# Substitutions in a minibinder against a DUF433 domain-containing protein

The target is a DUF433 domain-containing protein.

Target sequence: MNYRDIITIEPEKRGGKPCVRGLRITVYEVLEYLASDMTEAEILDDFPDLTREDLKACIAYAADRERRFMATPLSA

Starting binder sequence: SVEAAEAFAERVVAPLREYPAYREFPIEEIERRIEEQERYAREYEAAGDLRSIRFRAVVRLLREILAEKRAQQ

Predicted structure:
């Protein structure tokens, strides 16, 4: 999944948090919804500008970030 | 718990208040969405499922937007 065309970071939007395209919804909010009891269909219905591809992009962004984070251990 | 469901419902509704697509919908689309969300809320309530709380919270937001748009006619 190539999320770089979908996930944007703009300094003046949401405190610089990663968002879905030019929308004001953050990756973190989408991930929180996916981690809840909400189905993908419910999320897309509530946020009609989102697509299933956008949801997958949020997951891919998080997975890539976590992989890079593990390559730089936090503990001694 | 009801408190956790209410807190989560607000985390969905708060971003929706800032979501321009809802305010760009024609009145008929907002009305259709209200009917749909109320149906889901009733189905979840009948099943004893606290997800109904979120659907009812979205309905309240949509009704606020609907009233706002009607006042501008």
């Amino acid at each position: 999944m190539n999320y770089r065309d979908i996930i944007t970071i703009e300094p003046e939007k949401r405190g610089g948090k990663p968002c879905v395209r030019g929308l004001r919804i953050t990756v973190y909010e989408v991930l929180e919804y996916l981690a809840s009891d909400m189905t993908e269909a419910e999320i897309l219905d509530d946020f009609p500008d989102l697509t299933r591809e956008d949801l997958k992009a949020c997951i891919a962004y998080a997975a890539d970030r976590e992989r890079r984070f593990m390559a730089t251990p936090l503990s001694a | 718990s009801v408190e956790a469901a209410e807190a989560f419902a607000e985390r969905v509704v708060a971003p929706l208040r800032e979501y321009p697509a809802y305010r760009e919908f024609p009145i008929e689309e907002i009305e259709r969405r209200i009917e749909e969300q109320e149906r889901y809320a009733r189905e979840y309530e009948a099943a004893g499922d606290l997800r109904s709380i979120r659907f009812r919270a979205v309905v309240r937001l949509l009704r606020e937007i609907l009233a706002e748009k009607r006042a501008q006619q």

The structures here are computed rather than measured, so read every effect on binding as a prediction.

## F to R at position 55

The predicted effect of F to R at position 55, judged against the starting design, is a large improvement in binding. On helix 4, F55 only grazes target E42, whereas R55 rests against it and forms salt bridges with target E42 and D46. A positive side chain probably suits this acidic patch much better than an aromatic ring. Binder R54 also trades target D46 for D37, and binder V12 reaches target M38. R55 is carried forward.

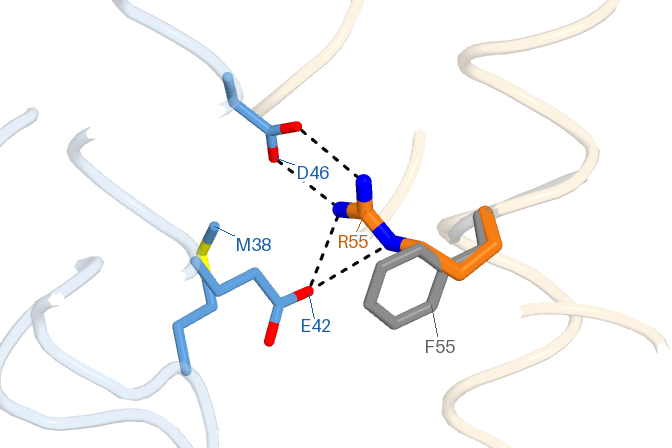
F (gray) to R (orange) at position 55, with target M38, E42 and D46 in blue. These views use one predicted model apiece and draw its polar contacts as dashes; the text follows the consensus of the predictions, so the two can differ.

## R to V at position 33, Y to F at position 44

The computed outcome of R to V at position 33 with Y to F at position 44 is a large loss of binding. On helix 3, R33 holds target D45 through a salt bridge and a backbone hydrogen bond, while binder Y44 only brushes target E42. The mutant cannot be placed reliably on the target. Losing R33 is the likelier cause, but the pair does not isolate it.

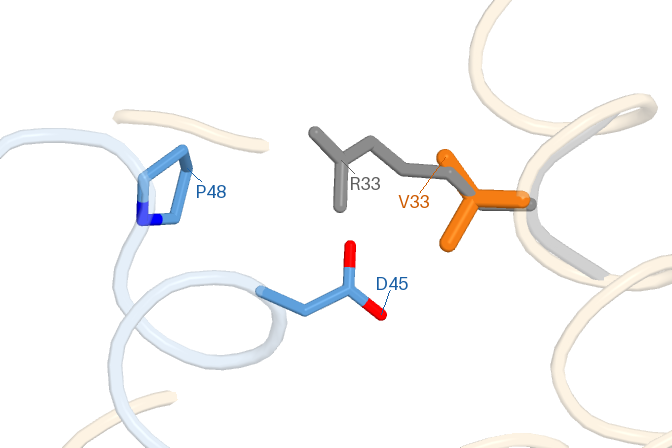
R to V at position 33, overlaid on the earlier pose, with target D45 and P48.

## E to W at position 18, R to V at position 55

Compared with the best design so far, E to W at position 18 with R to V at position 55 produces looser predicted binding. On helix 1, W18 replaces a salt bridge to target R24 with packing against target R14 and R24. V55 makes no lasting contact, so the bridges to target E42 and D46 go too. Either loss of charge pairing could contribute, and neither substitution is kept.

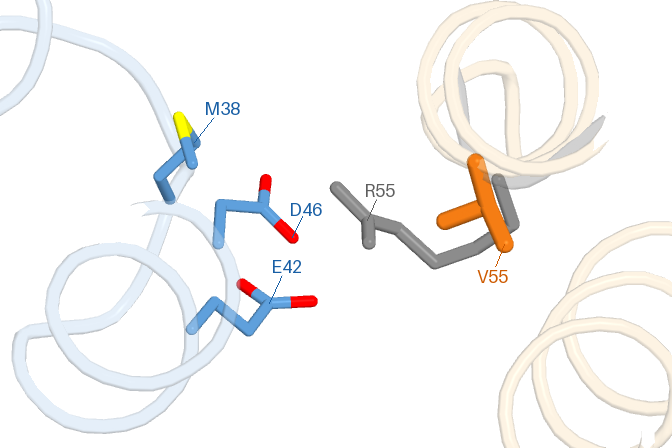
R to V at position 55, with target M38, E42 and D46.

## L to M at position 16

Introduced into this binder, L to M at position 16 has essentially no effect on modelled binding. This helix 1 leucine lies against target F47, and methionine keeps that contact while reaching D46. New contacts appear nearby, but binder R33 loses its salt bridge and Q37 its hydrogen bond to target D45. The gains and losses may cancel, and the mutant is not adopted.

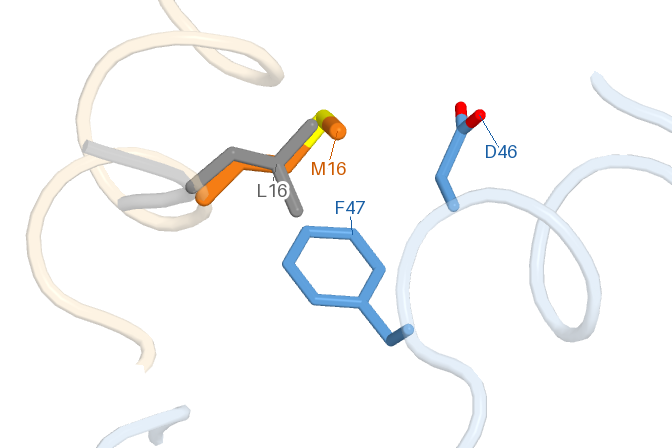
L to M at position 16, with target D46 and F47.

## R to Y at position 33

Carrying R to Y at position 33, the binder is predicted to interact far more weakly than the best design so far. No dependable bound structure emerges. Tyrosine cannot reproduce the salt bridge to target D45, and since nothing else is substituted, this suggests that arginine's hold on that aspartate matters. R33 stays.

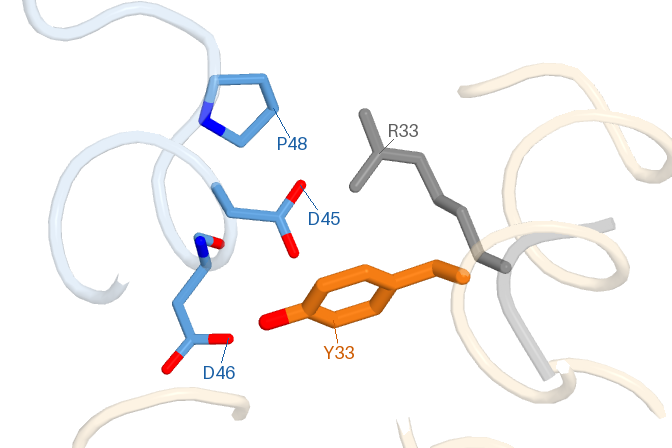
R to Y at position 33, overlaid on the earlier pose, with target D45, D46 and P48.

## E to Y at position 18

The predicted effect of E to Y at position 18 is neutral. The salt bridge to target R24 disappears, and tyrosine finds no steady partner. That bridge therefore looks dispensable, which points to V55 as the likelier problem when it accompanies W18. The design keeps E18.

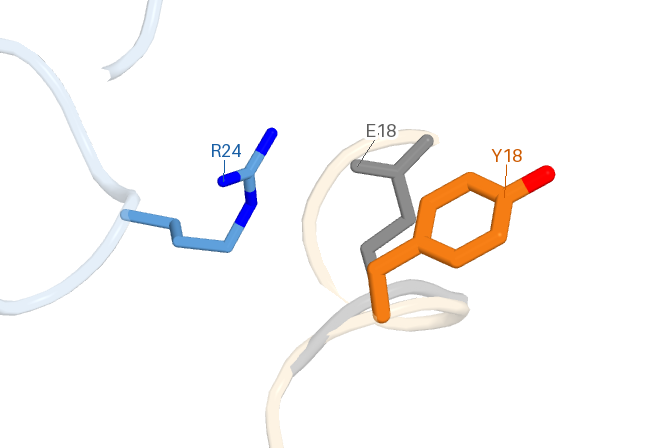
E to Y at position 18, with target R24.

## F to N at position 8, R to K at position 54

The expected outcome of F to N at position 8 with R to K at position 54 is a large loss of binding. On helix 1, F8 lies across target E32, Y33, S36 and M38. On helix 4, R54 pairs with target D37 and E42 and leans on M38. Asparagine gives up the ring, and lysine keeps the charge with less reach. With no trustworthy model of the complex, the two effects cannot be separated, and both substitutions are dropped.

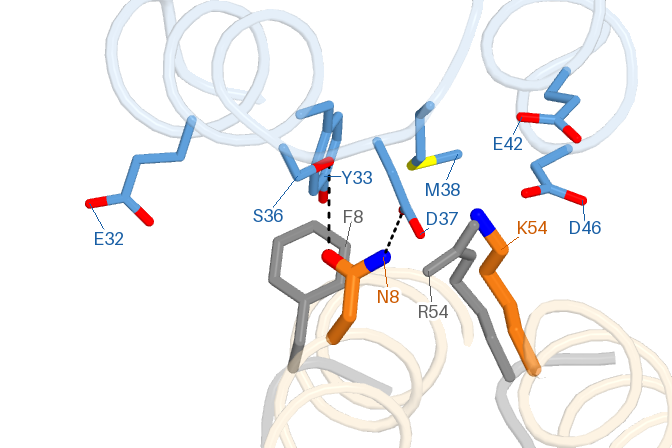
R to K at position 54 and F to N at position 8, with target residues including Y33, D37, M38 and E42.

## L to M at position 16, Y to G at position 19

Compared with the best design so far, L to M at position 16 with Y to G at position 19 produces tighter predicted binding. M16 again touches target D46 and F47. In the loop, G19 gives up tyrosine's packing against target F47, P48 and D49 and its hydrogen bond to the D49 backbone. Meanwhile, binder P15 meets target F47, and binder Y22 bonds to the backbone of target D45.

Since M16 alone is neutral, the gain seems to need G19, alone or in combination. Its lost contacts do not explain this, though glycine may let the loop settle more comfortably. Both substitutions are carried forward.

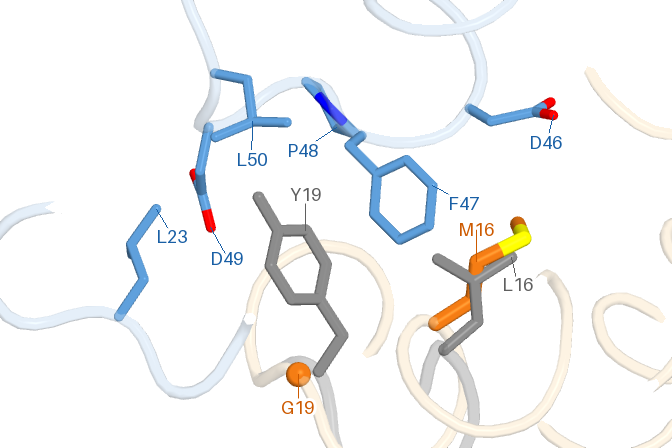
Y to G at position 19 and L to M at position 16, with target residues including D46, F47, P48 and D49.

## R to H at position 33, R to M at position 54

Introduced together, R to H at position 33 and R to M at position 54 severely impair modelled binding. H33 still touches target D45 but makes neither the salt bridge nor the hydrogen bond. M54 lets go of target D37, M38 and E42, and binder R11 and E18 also lose contacts. Removing positive charge opposite an acidic surface is a plausible cause, although each position's share is unknown. Both arginines stay.

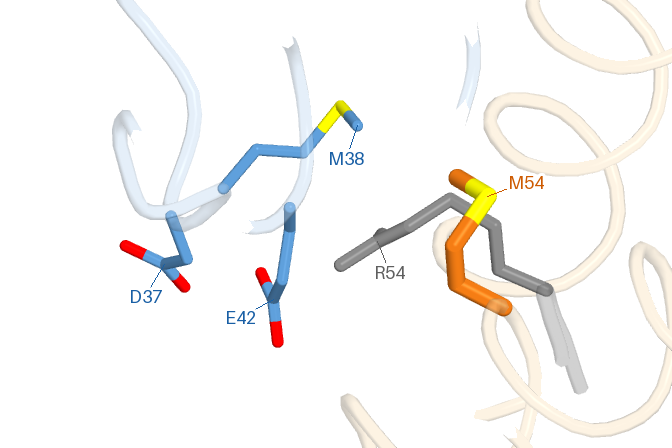
R to M at position 54, with target D37, M38 and E42.

## Y to F at position 22, V to L at position 58

Carrying Y to F at position 22 and V to L at position 58, the binder has a far weaker computed interaction than the best design so far. On helix 2, Y22 hydrogen-bonds to the backbone of target D45 and D46 and rests against D46 and P48. F22 retains only the P48 contact, and binder Q37 loses its bond to target D45. Position 58, on helix 4, only skims target D46 either way. The missing hydroxyl is the natural suspect, but L58 could also disturb the binder's own packing. Neither is kept.

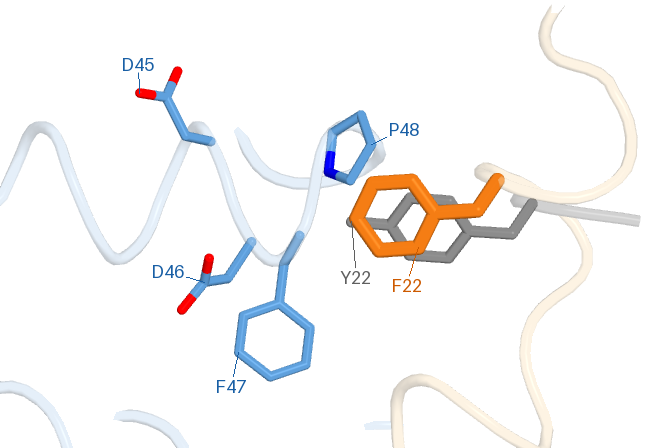
Y to F at position 22, with target D45, D46, F47 and P48.

## M to G at position 16

The predicted effect of M to G at position 16 is a large reduction in binding. The mutant has no convincing placement on the target. Glycine removes the side chain covering target D46 and F47 and may also destabilize helix 1. Since leucine and methionine perform alike, hydrophobic bulk appears to be the requirement. M16 stays.

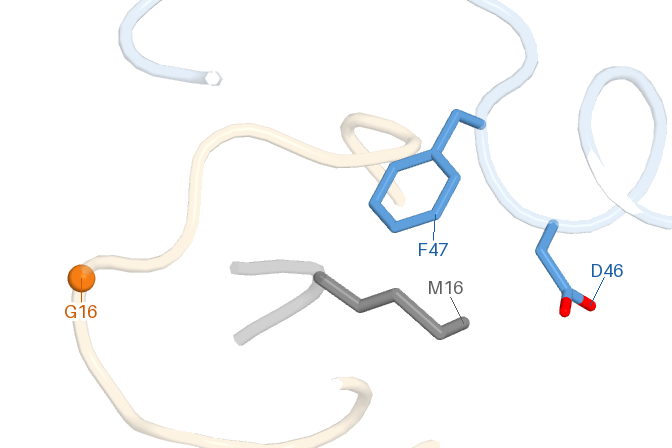
M to G at position 16, overlaid on the earlier pose, with target D46 and F47.

## Q to Y at position 37

The modelled outcome of Q to Y at position 37 is a large loss of binding. On helix 3, glutamine hydrogen-bonds to target D45, whereas tyrosine bonds to D46. Packing is also lost between binder V12 and target M38, and between binder R55 and target E42, although binder Y44 gains a hydrogen bond to E42. The larger ring may push the interface out of alignment. Q37 is retained.

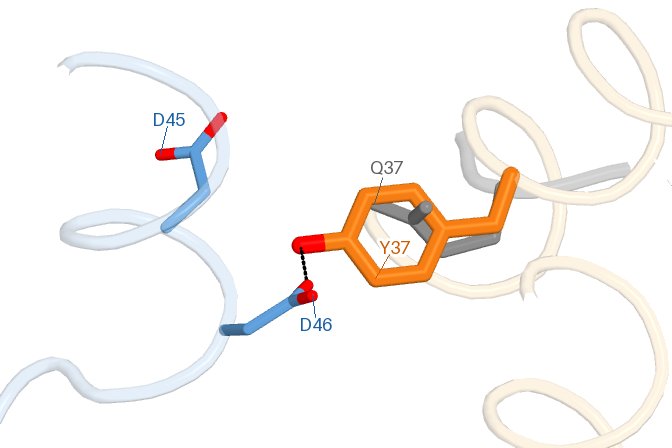
Q to Y at position 37, with target D45 and D46.

## A to L at position 21

Compared with the best design so far, A to L at position 21 produces roughly equivalent predicted binding. Both side chains sit against target P48 from helix 2. Leucine's extra carbons find no new partner, which probably explains the lack of benefit. A21 remains.

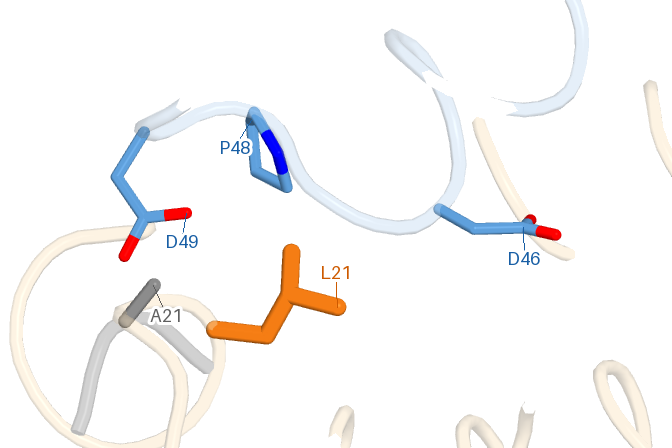
A to L at position 21, with target D46, P48 and D49.

## R to K at position 55

Introduced into this binder, R to K at position 55 is expected to impair binding. Lysine keeps the salt bridge to target E42 but loses the packing there and the bridge to D46. Binder V12 also slips off target M38. Charge alone seems insufficient, as arginine's broad guanidinium group spans neighboring carboxylates more readily than lysine's amine. R55 stays.

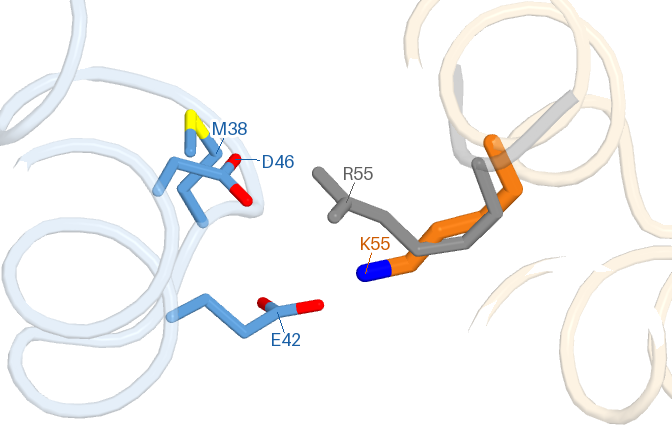
R to K at position 55, with target M38, E42 and D46.

## F to H at position 8

Carrying F to H at position 8, the binder has a far weaker predicted interaction than the best design so far. The mutant yields no reliable complex, so histidine's contacts are unknown. Its smaller, more polar ring is probably a poor replacement for phenylalanine against target Y33 and M38. F8 is kept.

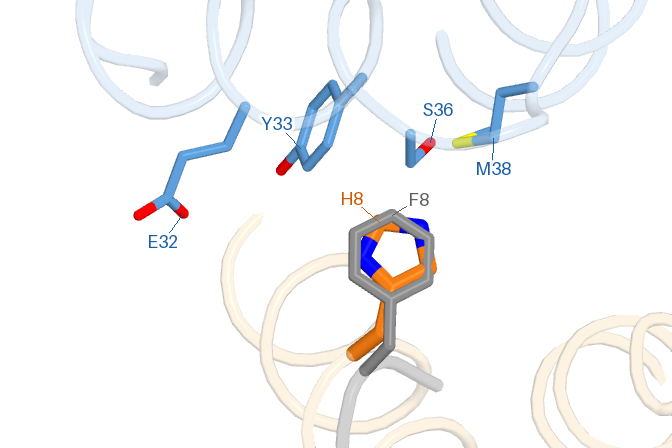
F to H at position 8, with target E32, Y33, S36 and M38.

## F to M at position 25

The computed effect of F to M at position 25 is an improvement in binding. In this loop, phenylalanine presses against target P48, while methionine hardly reaches it. The new contacts lie nearby: binder P20 settles against target L23 and D49, and binder A21 makes a backbone hydrogen bond to target D49. The slimmer, more flexible side chain may let the start of helix 2 move closer. M25 is carried forward.

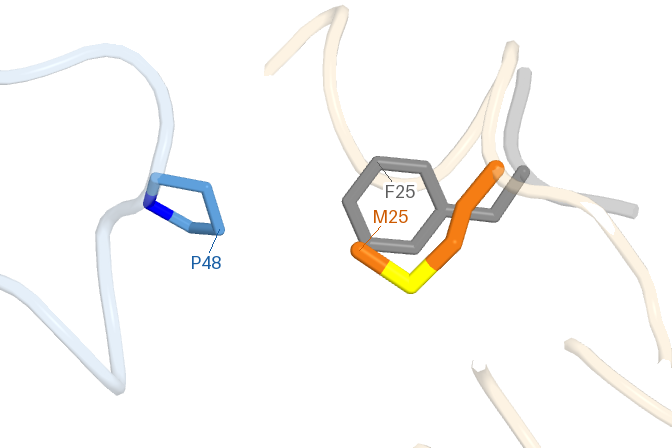
F to M at position 25, with target P48.

## P to N at position 15

The predicted outcome of P to N at position 15 is no real change in binding. On helix 1, proline touches target E29 and F47. Asparagine keeps the F47 contact and hydrogen-bonds to target E29 and Y33, but binder R11 loses its packing against target E32 and its backbone hydrogen bond to Y33. The trade appears even, and P15 stays.

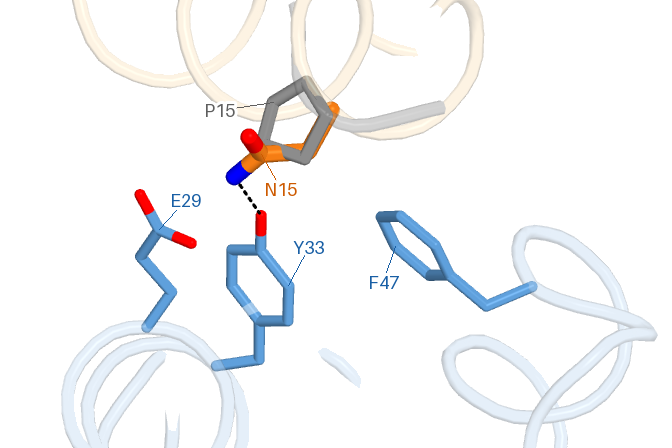
P to N at position 15, with target E29, Y33 and F47.

## The best design and what the target wants

The best design overall combines L to M at position 16, Y to G at position 19, F to M at position 25 and F to R at position 55. Its predicted binding is far better than that of the starting design.

Final sequence: SVEAAEAFAERVVAPMREGPAYREMPIEEIERRIEEQERYAREYEAAGDLRSIRRRAVVRLLREILAEKRAQQ

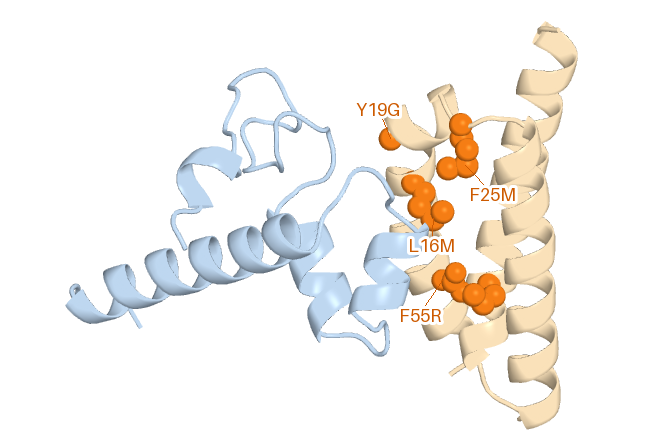
The final complex, with the target pale blue, the binder pale orange and side chains that differ from the start as orange spheres.

The predictions favor arginines facing the target's acidic surface: binder R33 against D45, R55 across E42 and D46, and probably R54 at D37 and E42, though R54 is never substituted alone. They also favor hydrogen bonds to target D45 and D46 from binder Q37 and, less certainly, Y22.

For packing, they favor phenylalanine at binder position 8 against target Y33 and M38, and leucine or methionine at position 16 against target F47. Near target P48 and D49, they prefer glycine at binder position 19 and methionine at 25 to the original aromatics. Positions 15, 18 and 21 tolerate the single substitutions tried.

On the binder, the predictions argue against removing the interface arginines, settling for lysine at 55, making position 8 polar, stripping the side chain from 16, or putting a bulky ring at 37.